Client: A leucine on my target, 7,8-dihydroneopterin aldolase, has three side chains of my nanobody gathered around it. What else makes up the interface?

Target: MTDRLRLMNLVFHAYHGLLPEEERLGQRFEVDVELLLDLAAAGRADEPQLTVDYTDALALVEQIVTQRRFGLVEALAEALAEGIRQRFSTLEGVIIRVRKPNPPVATTFDGLEVEIERRWAPS

Starting nanobody: EVQLVESGGGLVQTGGSLRLSCTASGSTLKSNLIGWYRQVPGTQYELVAGIYNDGFISYEDSVKGRFTISRDNAKNTLYLQMNSLKPEDTGMYYCAGWFIGVPSDSWGQGTQVTVSS

In silico complex, binder last:
């Protein structure tokens, strides 16, 4: 089991989606990011260079969500995972969840969520 | 069908304040999102400030700390208090929303805000 650093429920107003209403008004998006890495060395040494600066990860997620536009939440999730891989080469992987809590559909439910997991070789 | 009528725009000097109002009327007044939008370069509209169905409020970064959105449910009125206005805040401001049971988004006709140097 790999240790995790979780960024929980990042909230944005953004314009992703295929429907004209989604493009014109936007909607609330919720994002979870789990960074998969070994946290033991940083925790034992109390040294910030042995872990990931989560404020950099927060800024990267905001940049991708608010400055780019995707039709599919699956594509947004992939772009987030790829951006994290490129920025933080020491990670063992990432889990991304993207939610539309209020999609423009008639069904009464708590929204939709795409979850993806991407793992890569340790550097 | 929902009708949205904006008011409160006008001419103001840099550093001044305006309060925009948007009154809603129609067959349903519950919304998934209601807010204030302004046009950005390239003819798109962006949310300046909005209220979601759960009460969460979102602001555009450039207006945080200067603008305050609020609503009075008894009057079916949405407000935008605009303080510390800058020339770059100049534009046409629209009240718009997704209303429950309405098949398309609803937009007002806009109110002009002009901020002079």
């Amino acid at each position: 089991m790999t240790d995790r650093l979780r960024l929980m429920n990042l909230v944005f107003h953004a314009y992703h989606g295929l429907l004209p209403e989604e493009e014109r008004l936007g909607q609330r998006f919720e994002v979870d990011v789990e960074l998969l890495l070994d946290l033991a060395a940083a925790g034992r040494a109390d040294e910030p260079q042995l872990t990931v600066d989560y404020t950099d990860a927060l800024a990267l997620v905001e940049q991708i969500v608010t400055q780019r536009r995707f039709g599919l939440v699956e594509a947004l999730a992939e772009a987030l995972a790829e951006g994290i891989r490129q920025r933080f080469s020491t990670l063992e992987g990432v889990i991304i969840r993207v939610r539309k809590p209020n999609p423009p559909v008639a069904t009464t439910f708590d929204g939709l969520e795409v979850e993806i997991e991407r793992r890569w070789a340790p550097s | 069908e929902v009708q949205l009528v904006e008011s409160g725009g006008g001419l103001v000097q840099t550093g001044g304040s305006l309060r925009l109002s948007c009154t809603a009327s129609g067959s349903t007044l519950k919304s998934n999102l209601i807010g204030w939008y302004r046009q950005v370069p390239g003819t798109q509209y962006e949310l300046v400030a909005g209220i979601y169905n759960d009460g969460f409020i979102s602001y555009e970064d450039s207006v945080k700390g200067r603008f305050t959105i609020s609503r009075d449910n008894a009057k079916n009125t949405l407000y935008l208090q605009m303080n510390s206005l800058k020339p770059e805040d100049t534009g046409m401001y629209y009240c718009a929303g997704w209303f429950i049971g309405v098949p398309s988004d609803s937009w007002g006709q806009g109110t002009q805000v002009t901020v002079s140097s």

Consultant: The structures and binding effects here are all computed, not measured. Numbering each chain sequentially, that is target Leu25, met by binder Tyr37, Asp105 and Trp107. Binder Asp105 also forms a salt bridge with target Arg24, binder Tyr52 hydrogen-bonds to target His13, and binder Trp98 rests on target Pro104.

Client: How does a round of binder edits L33Y, Y52L and N53S look for binding?

Consultant: Poor; predicted binding deteriorates sharply. In CDR2, Tyr52 and Asn53 hydrogen-bond to target His13 and Asn102, and leucine cannot replace the first bond. CDR1 position 33 also grows bulkier. The variant has no reliable placement, so the cause stays uncertain.

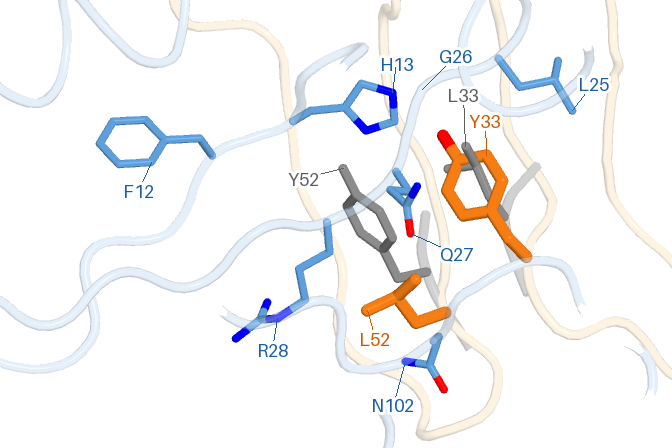
Y52L and L33Y near target His13, Leu25 and Arg28, with old side chains gray, new ones orange and target residues blue. These views use one predicted model apiece and draw its polar contacts as dashes; only those that persist from model to model count as bonds in the text.

Client: What is the expected effect of F56V with W98F?

Consultant: They are expected to enhance binding, making this the best design so far. In CDR3, the smaller Phe98 keeps target Pro104 and adds Glu21. Val56 gives up most contact with target Val11 and Arg28, and binder Asp54 loses its Arg28 salt bridge, while binder Asn32 gains a hydrogen bond to target Pro103's backbone.

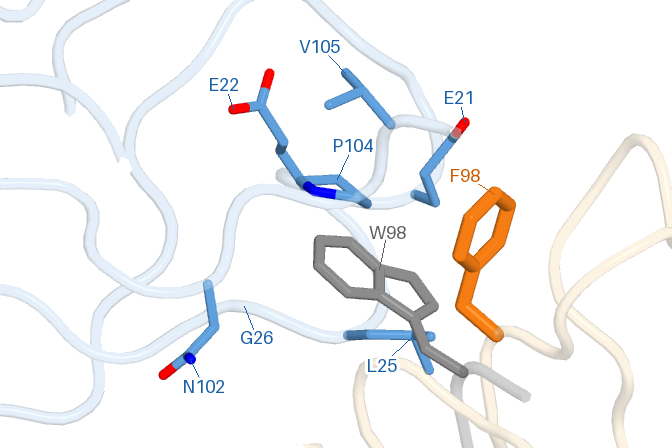
W98F among target Glu21, Leu25 and Pro104.

Client: Would N53D, G97S and F98L be a step backward?

Consultant: Yes, modelled binding worsens greatly. Asp53 loses the hydrogen bond to target Asn102, and binder Asn32 loses its new bond too. Leu98 keeps the ring's partners and Ser97 still only grazes target Leu25, so the lost bonds may matter more.

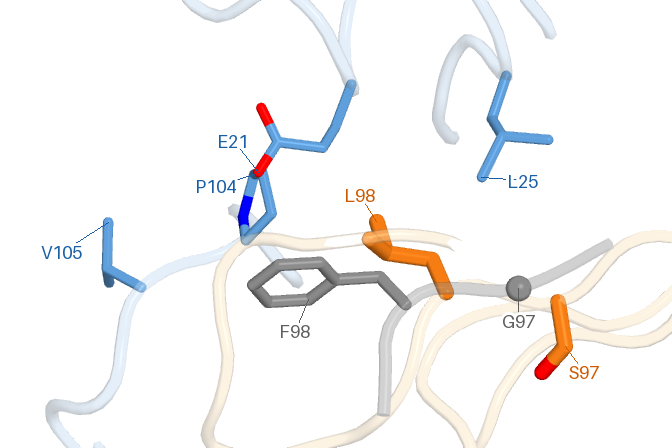
F98L and G97S beside target Glu21, Leu25 and Pro104.

Client: Is Y52T with D54E something I'd regret ordering?

Consultant: Probably; predicted binding gets much worse, with no dependable docking. Asp54 hardly reaches the target, whereas Tyr52 lies against its His13, Gln27 and Arg28. Threonine is probably too short to cover that patch.

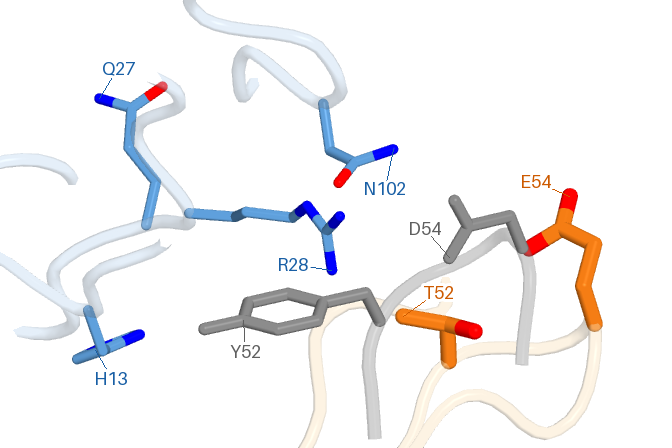
Y52T and D54E overlaid on the earlier design's pose, near target His13, Arg28 and Asn102.

Client: Does a variant with N32Y, V56E and S58P bind better or worse than the best design so far?

Consultant: Neither; it is predicted to be about the same, and isn't kept. Tyr32 shifts the backbone hydrogen bond from target Pro103 to Val105, and Glu56 pairs with target Arg28. Pro58 loses a faint contact and binder Asn53 its hydrogen bond, so gains and losses may cancel.

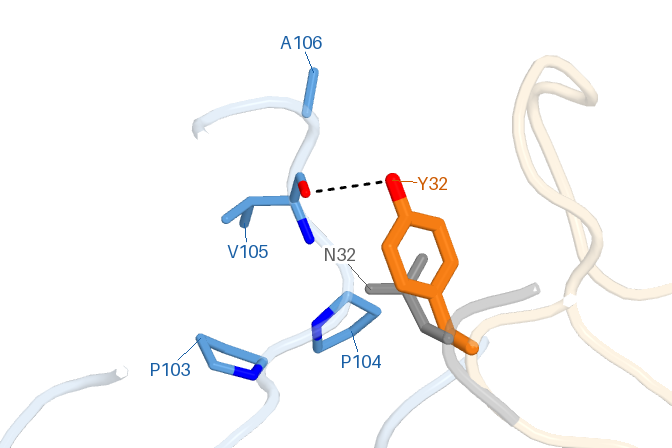
N32Y along the target loop from Pro103 to Ala106.

Client: Would V56F with G101S disrupt binding?

Consultant: No, computed binding looks undisturbed, and the best design so far stands. Phe56 regains target Val11 and Arg28, while position 101 has no lasting contact either way. That hints that W98F drives the earlier gain.

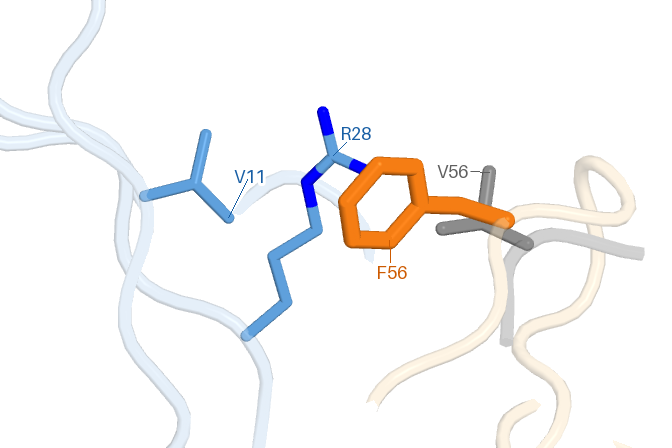
V56F beside target Val11 and Arg28.

Client: How do Y52N, V56Q and F98M look for binding?

Consultant: Poor; predicted binding falls steeply, and no trustworthy arrangement emerges. Two rings go at once, Tyr52 from target His13 and Phe98 from target Pro104. They seem likelier causes than position 56, whose valine only brushes the target.

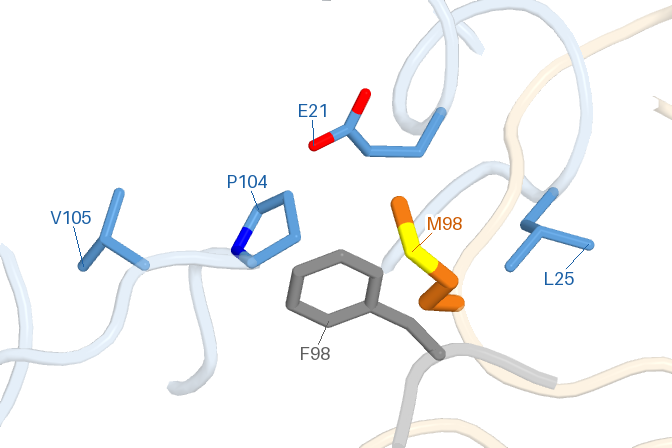
F98M overlaid on the earlier design's pose, near target Glu21 and Pro104.

Client: What should I expect from L33I with N53A?

Consultant: Binding is expected to improve, and both edits carry forward. Ile33 sits against target Leu25 as leucine does, while Ala53 surrenders the hydrogen bond to target Asn102. That bond appears dispensable, but the contacts don't explain the gain.

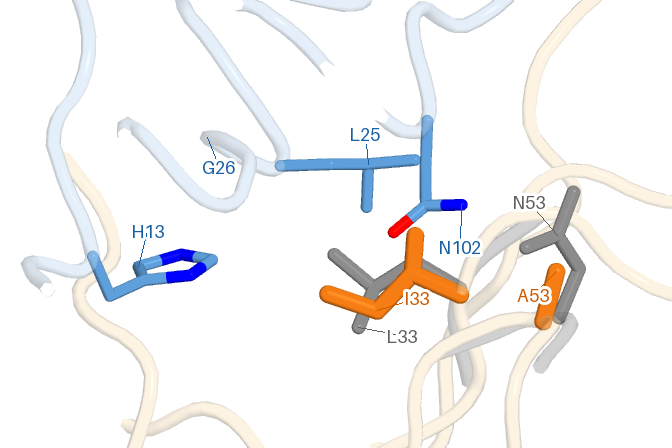
L33I and N53A with target Leu25 and Asn102.

Client: Would A53T, S104P and D105G be a step backward?

Consultant: Yes, a large one in the prediction, leaving no credible binding position. Ala53 and Ser104 make only glancing contacts, but glycine removes Asp105's salt bridge to target Arg24 and its packing against Glu21 and Leu25. Proline beside glycine may also reshape CDR3.

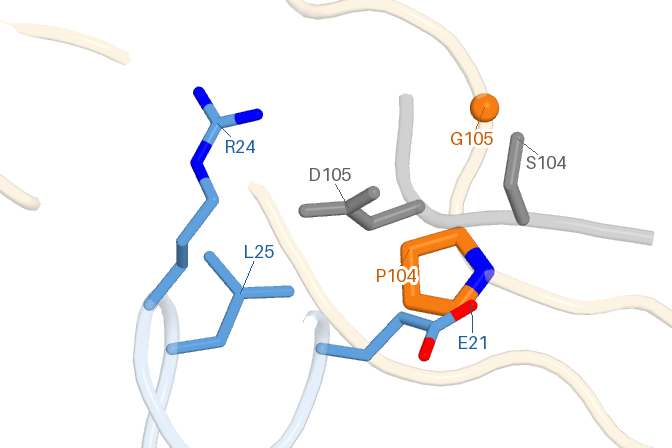
D105G and S104P facing target Glu21, Arg24 and Leu25.

Client: Would I regret ordering G97M, F98I and D105Y?

Consultant: Probably; modelled binding is far worse, and the placement is uncertain. Methionine may crowd target Leu25, isoleucine replaces the ring on target Pro104, and tyrosine offers target Arg24 no charge. This round cannot separate those effects.

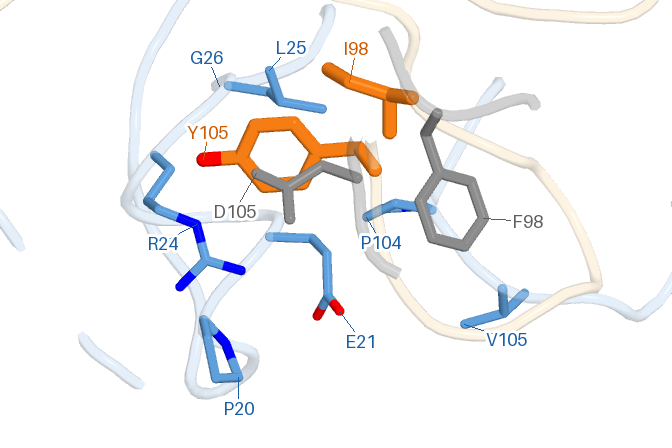
D105Y and F98I overlaid on the earlier design's pose, near target Arg24, Leu25 and Pro104.

Client: Is binding better or worse with Y52P, S104Y and D105K?

Consultant: Worse; predicted binding drops heavily, without a convincing fit. Proline removes the ring and hydroxyl that meet target His13, position 104 gains bulk, and lysine puts a positive charge where target Arg24 would probably repel it.

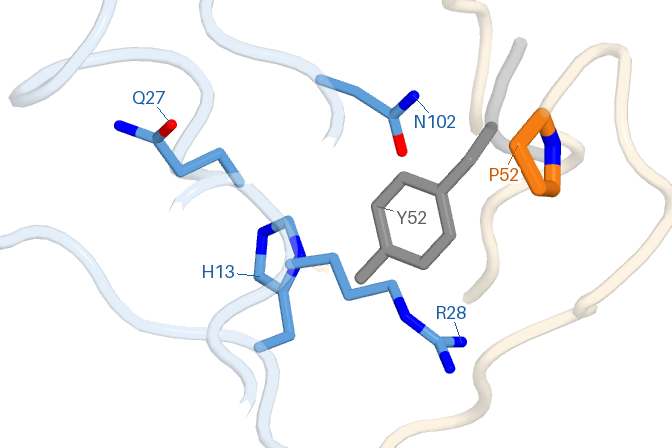
Y52P overlaid on the earlier design's pose, near target His13, Gln27 and Arg28.

Client: Would Y52N with D105L disrupt binding?

Consultant: Yes, severe disruption is predicted, with no reliable complex. Asparagine can hydrogen-bond but lacks tyrosine's reach and broad face. Leucine could pack against target Leu25 but cannot form a salt bridge with Arg24. Either loss could be responsible.

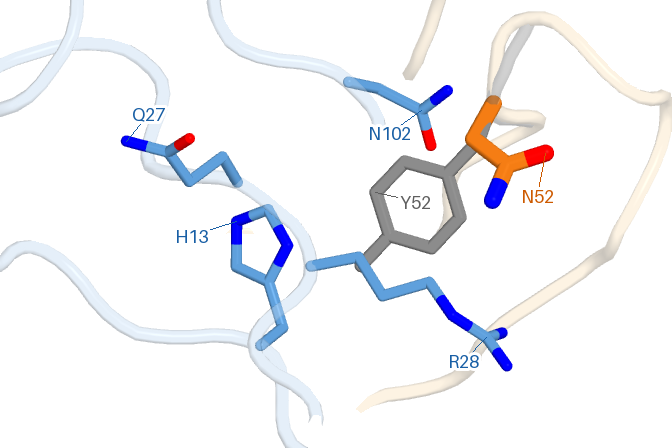
Y52N overlaid on the earlier design's pose, beside target His13, Gln27 and Arg28.

Client: How do S31A, G101S and D105E look?

Consultant: Promising: computed binding improves, and all three join the best design so far. Glu105 keeps the salt bridge and, being one carbon longer, also packs against target Arg24. Binder Asn32 gains packing with target Pro103, and the binder's own Pro103 with target Ala106. Ala31 and Ser101 make no persistent contact, so Glu105 is the likeliest contributor, though it isn't tested alone.

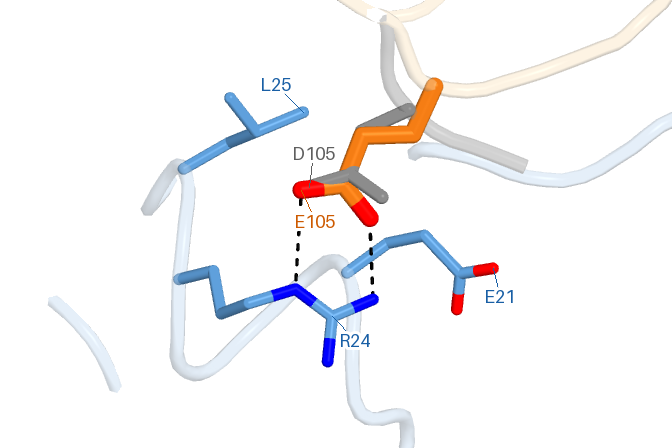
D105E with target Glu21, Arg24 and Leu25.

Client: What is the expected effect of N32Q, I33W and V56D?

Consultant: They are expected to diminish binding. Trp33 spreads across target Leu25, Gly26, Gln27 and Pro104, and Asp56 pairs with target Arg28. However, Gln32 keeps its hydrogen bond without the packing on both target prolines, and binder Tyr52 leaves target Gln27. The bulky tryptophan may displace its neighbours.

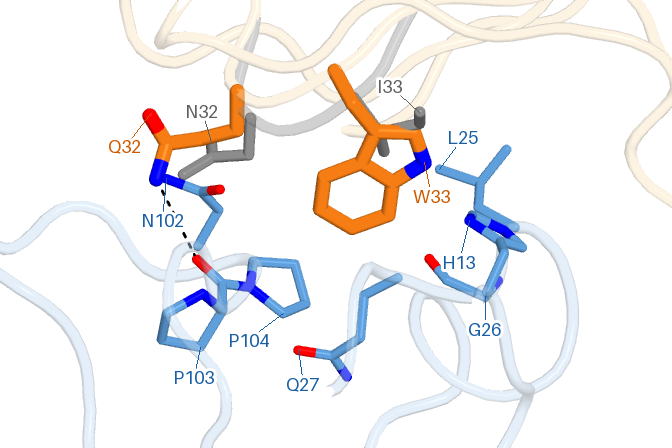
I33W and N32Q among target Leu25, Gly26, Pro103 and Pro104.

Client: Would I33L with V56Y be a step backward?

Consultant: Yes, predicted binding worsens. Leu33 still meets target Leu25 and Tyr56 reaches target Val11 and Arg28, but binder Asn32 loses its packing on the prolines. Since a ring at 56 looks neutral in an earlier round, isoleucine's shape at 33 may be what matters.

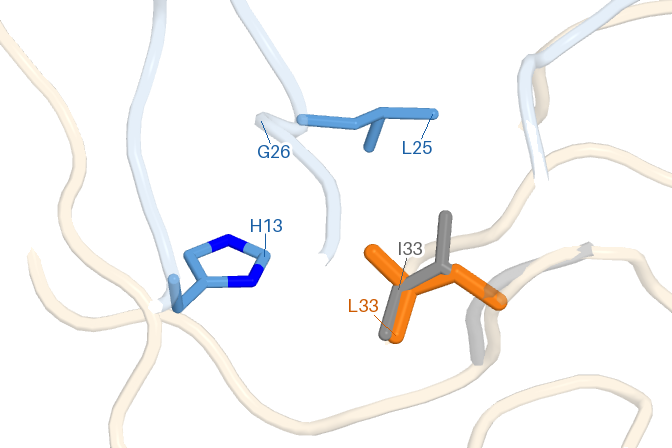
I33L near target His13, Leu25 and Gly26.

Client: Would I regret ordering N32S, I100L and P103E?

Consultant: No, they improve modelled binding and are kept. Ser32 rests on target Pro104 without the old backbone hydrogen bond, Leu100 skims target Val105 and Ala106, and Glu103 retains the Ala106 contact. Binder Phe98 loses target Val105, so the contacts offer no clear explanation.

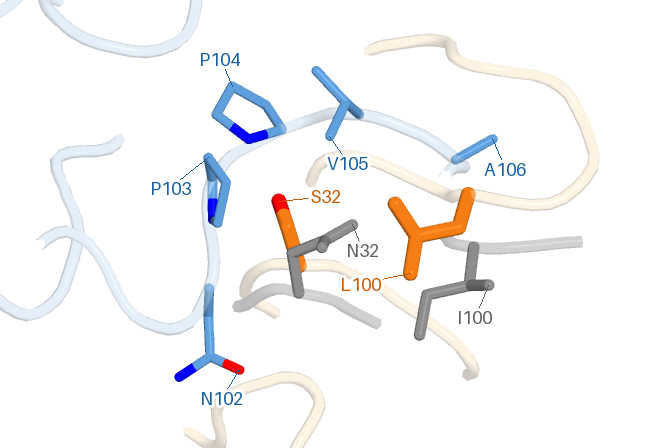
N32S and I100L along the target loop from Asn102 to Ala106.

Client: Which design comes out best overall?

Consultant: That one, with S31A, N32S, L33I, N53A, F56V, W98F, I100L, G101S, P103E and D105E. It is predicted to bind far better than the start, with a confidently modelled interface.

Its sequence: EVQLVESGGGLVQTGGSLRLSCTASGSTLKASIIGWYRQVPGTQYELVAGIYADGVISYEDSVKGRFTISRDNAKNTLYLQMNSLKPEDTGMYYCAGFFLSVESESWGQGTQVTVSS

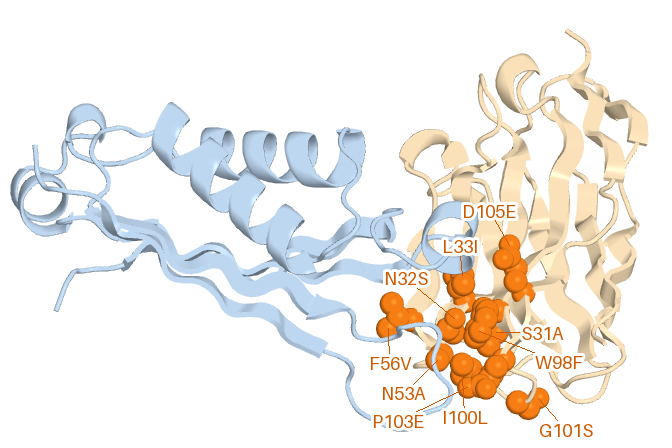
The whole final complex, with the target pale blue, the binder pale orange and side chains that differ from the start as orange spheres.

Client: So what does this target want from a binder?

Consultant: The predictions favor tyrosine at binder position 52 against target His13, Gln27 and Arg28; an acid at 105, preferably glutamate, facing target Arg24; and phenylalanine at 98 between target Glu21 and Pro104. Binder Ile33 and framework Tyr37 and Trp107 surround target Leu25, while framework Leu47 meets target His13 and Tyr15, though no round tests the framework.

The favored design also has small side chains, Ser32 and Ala53, against the target loop carrying Asn102 and Pro104. Rings or acids at binder position 56 add contacts without evident benefit. Because the edits come in groups, individual preferences remain inferences, but the predictions argue against replacing Tyr52, removing the negative charge at 105, losing the ring at 98 or putting a large aromatic at 33.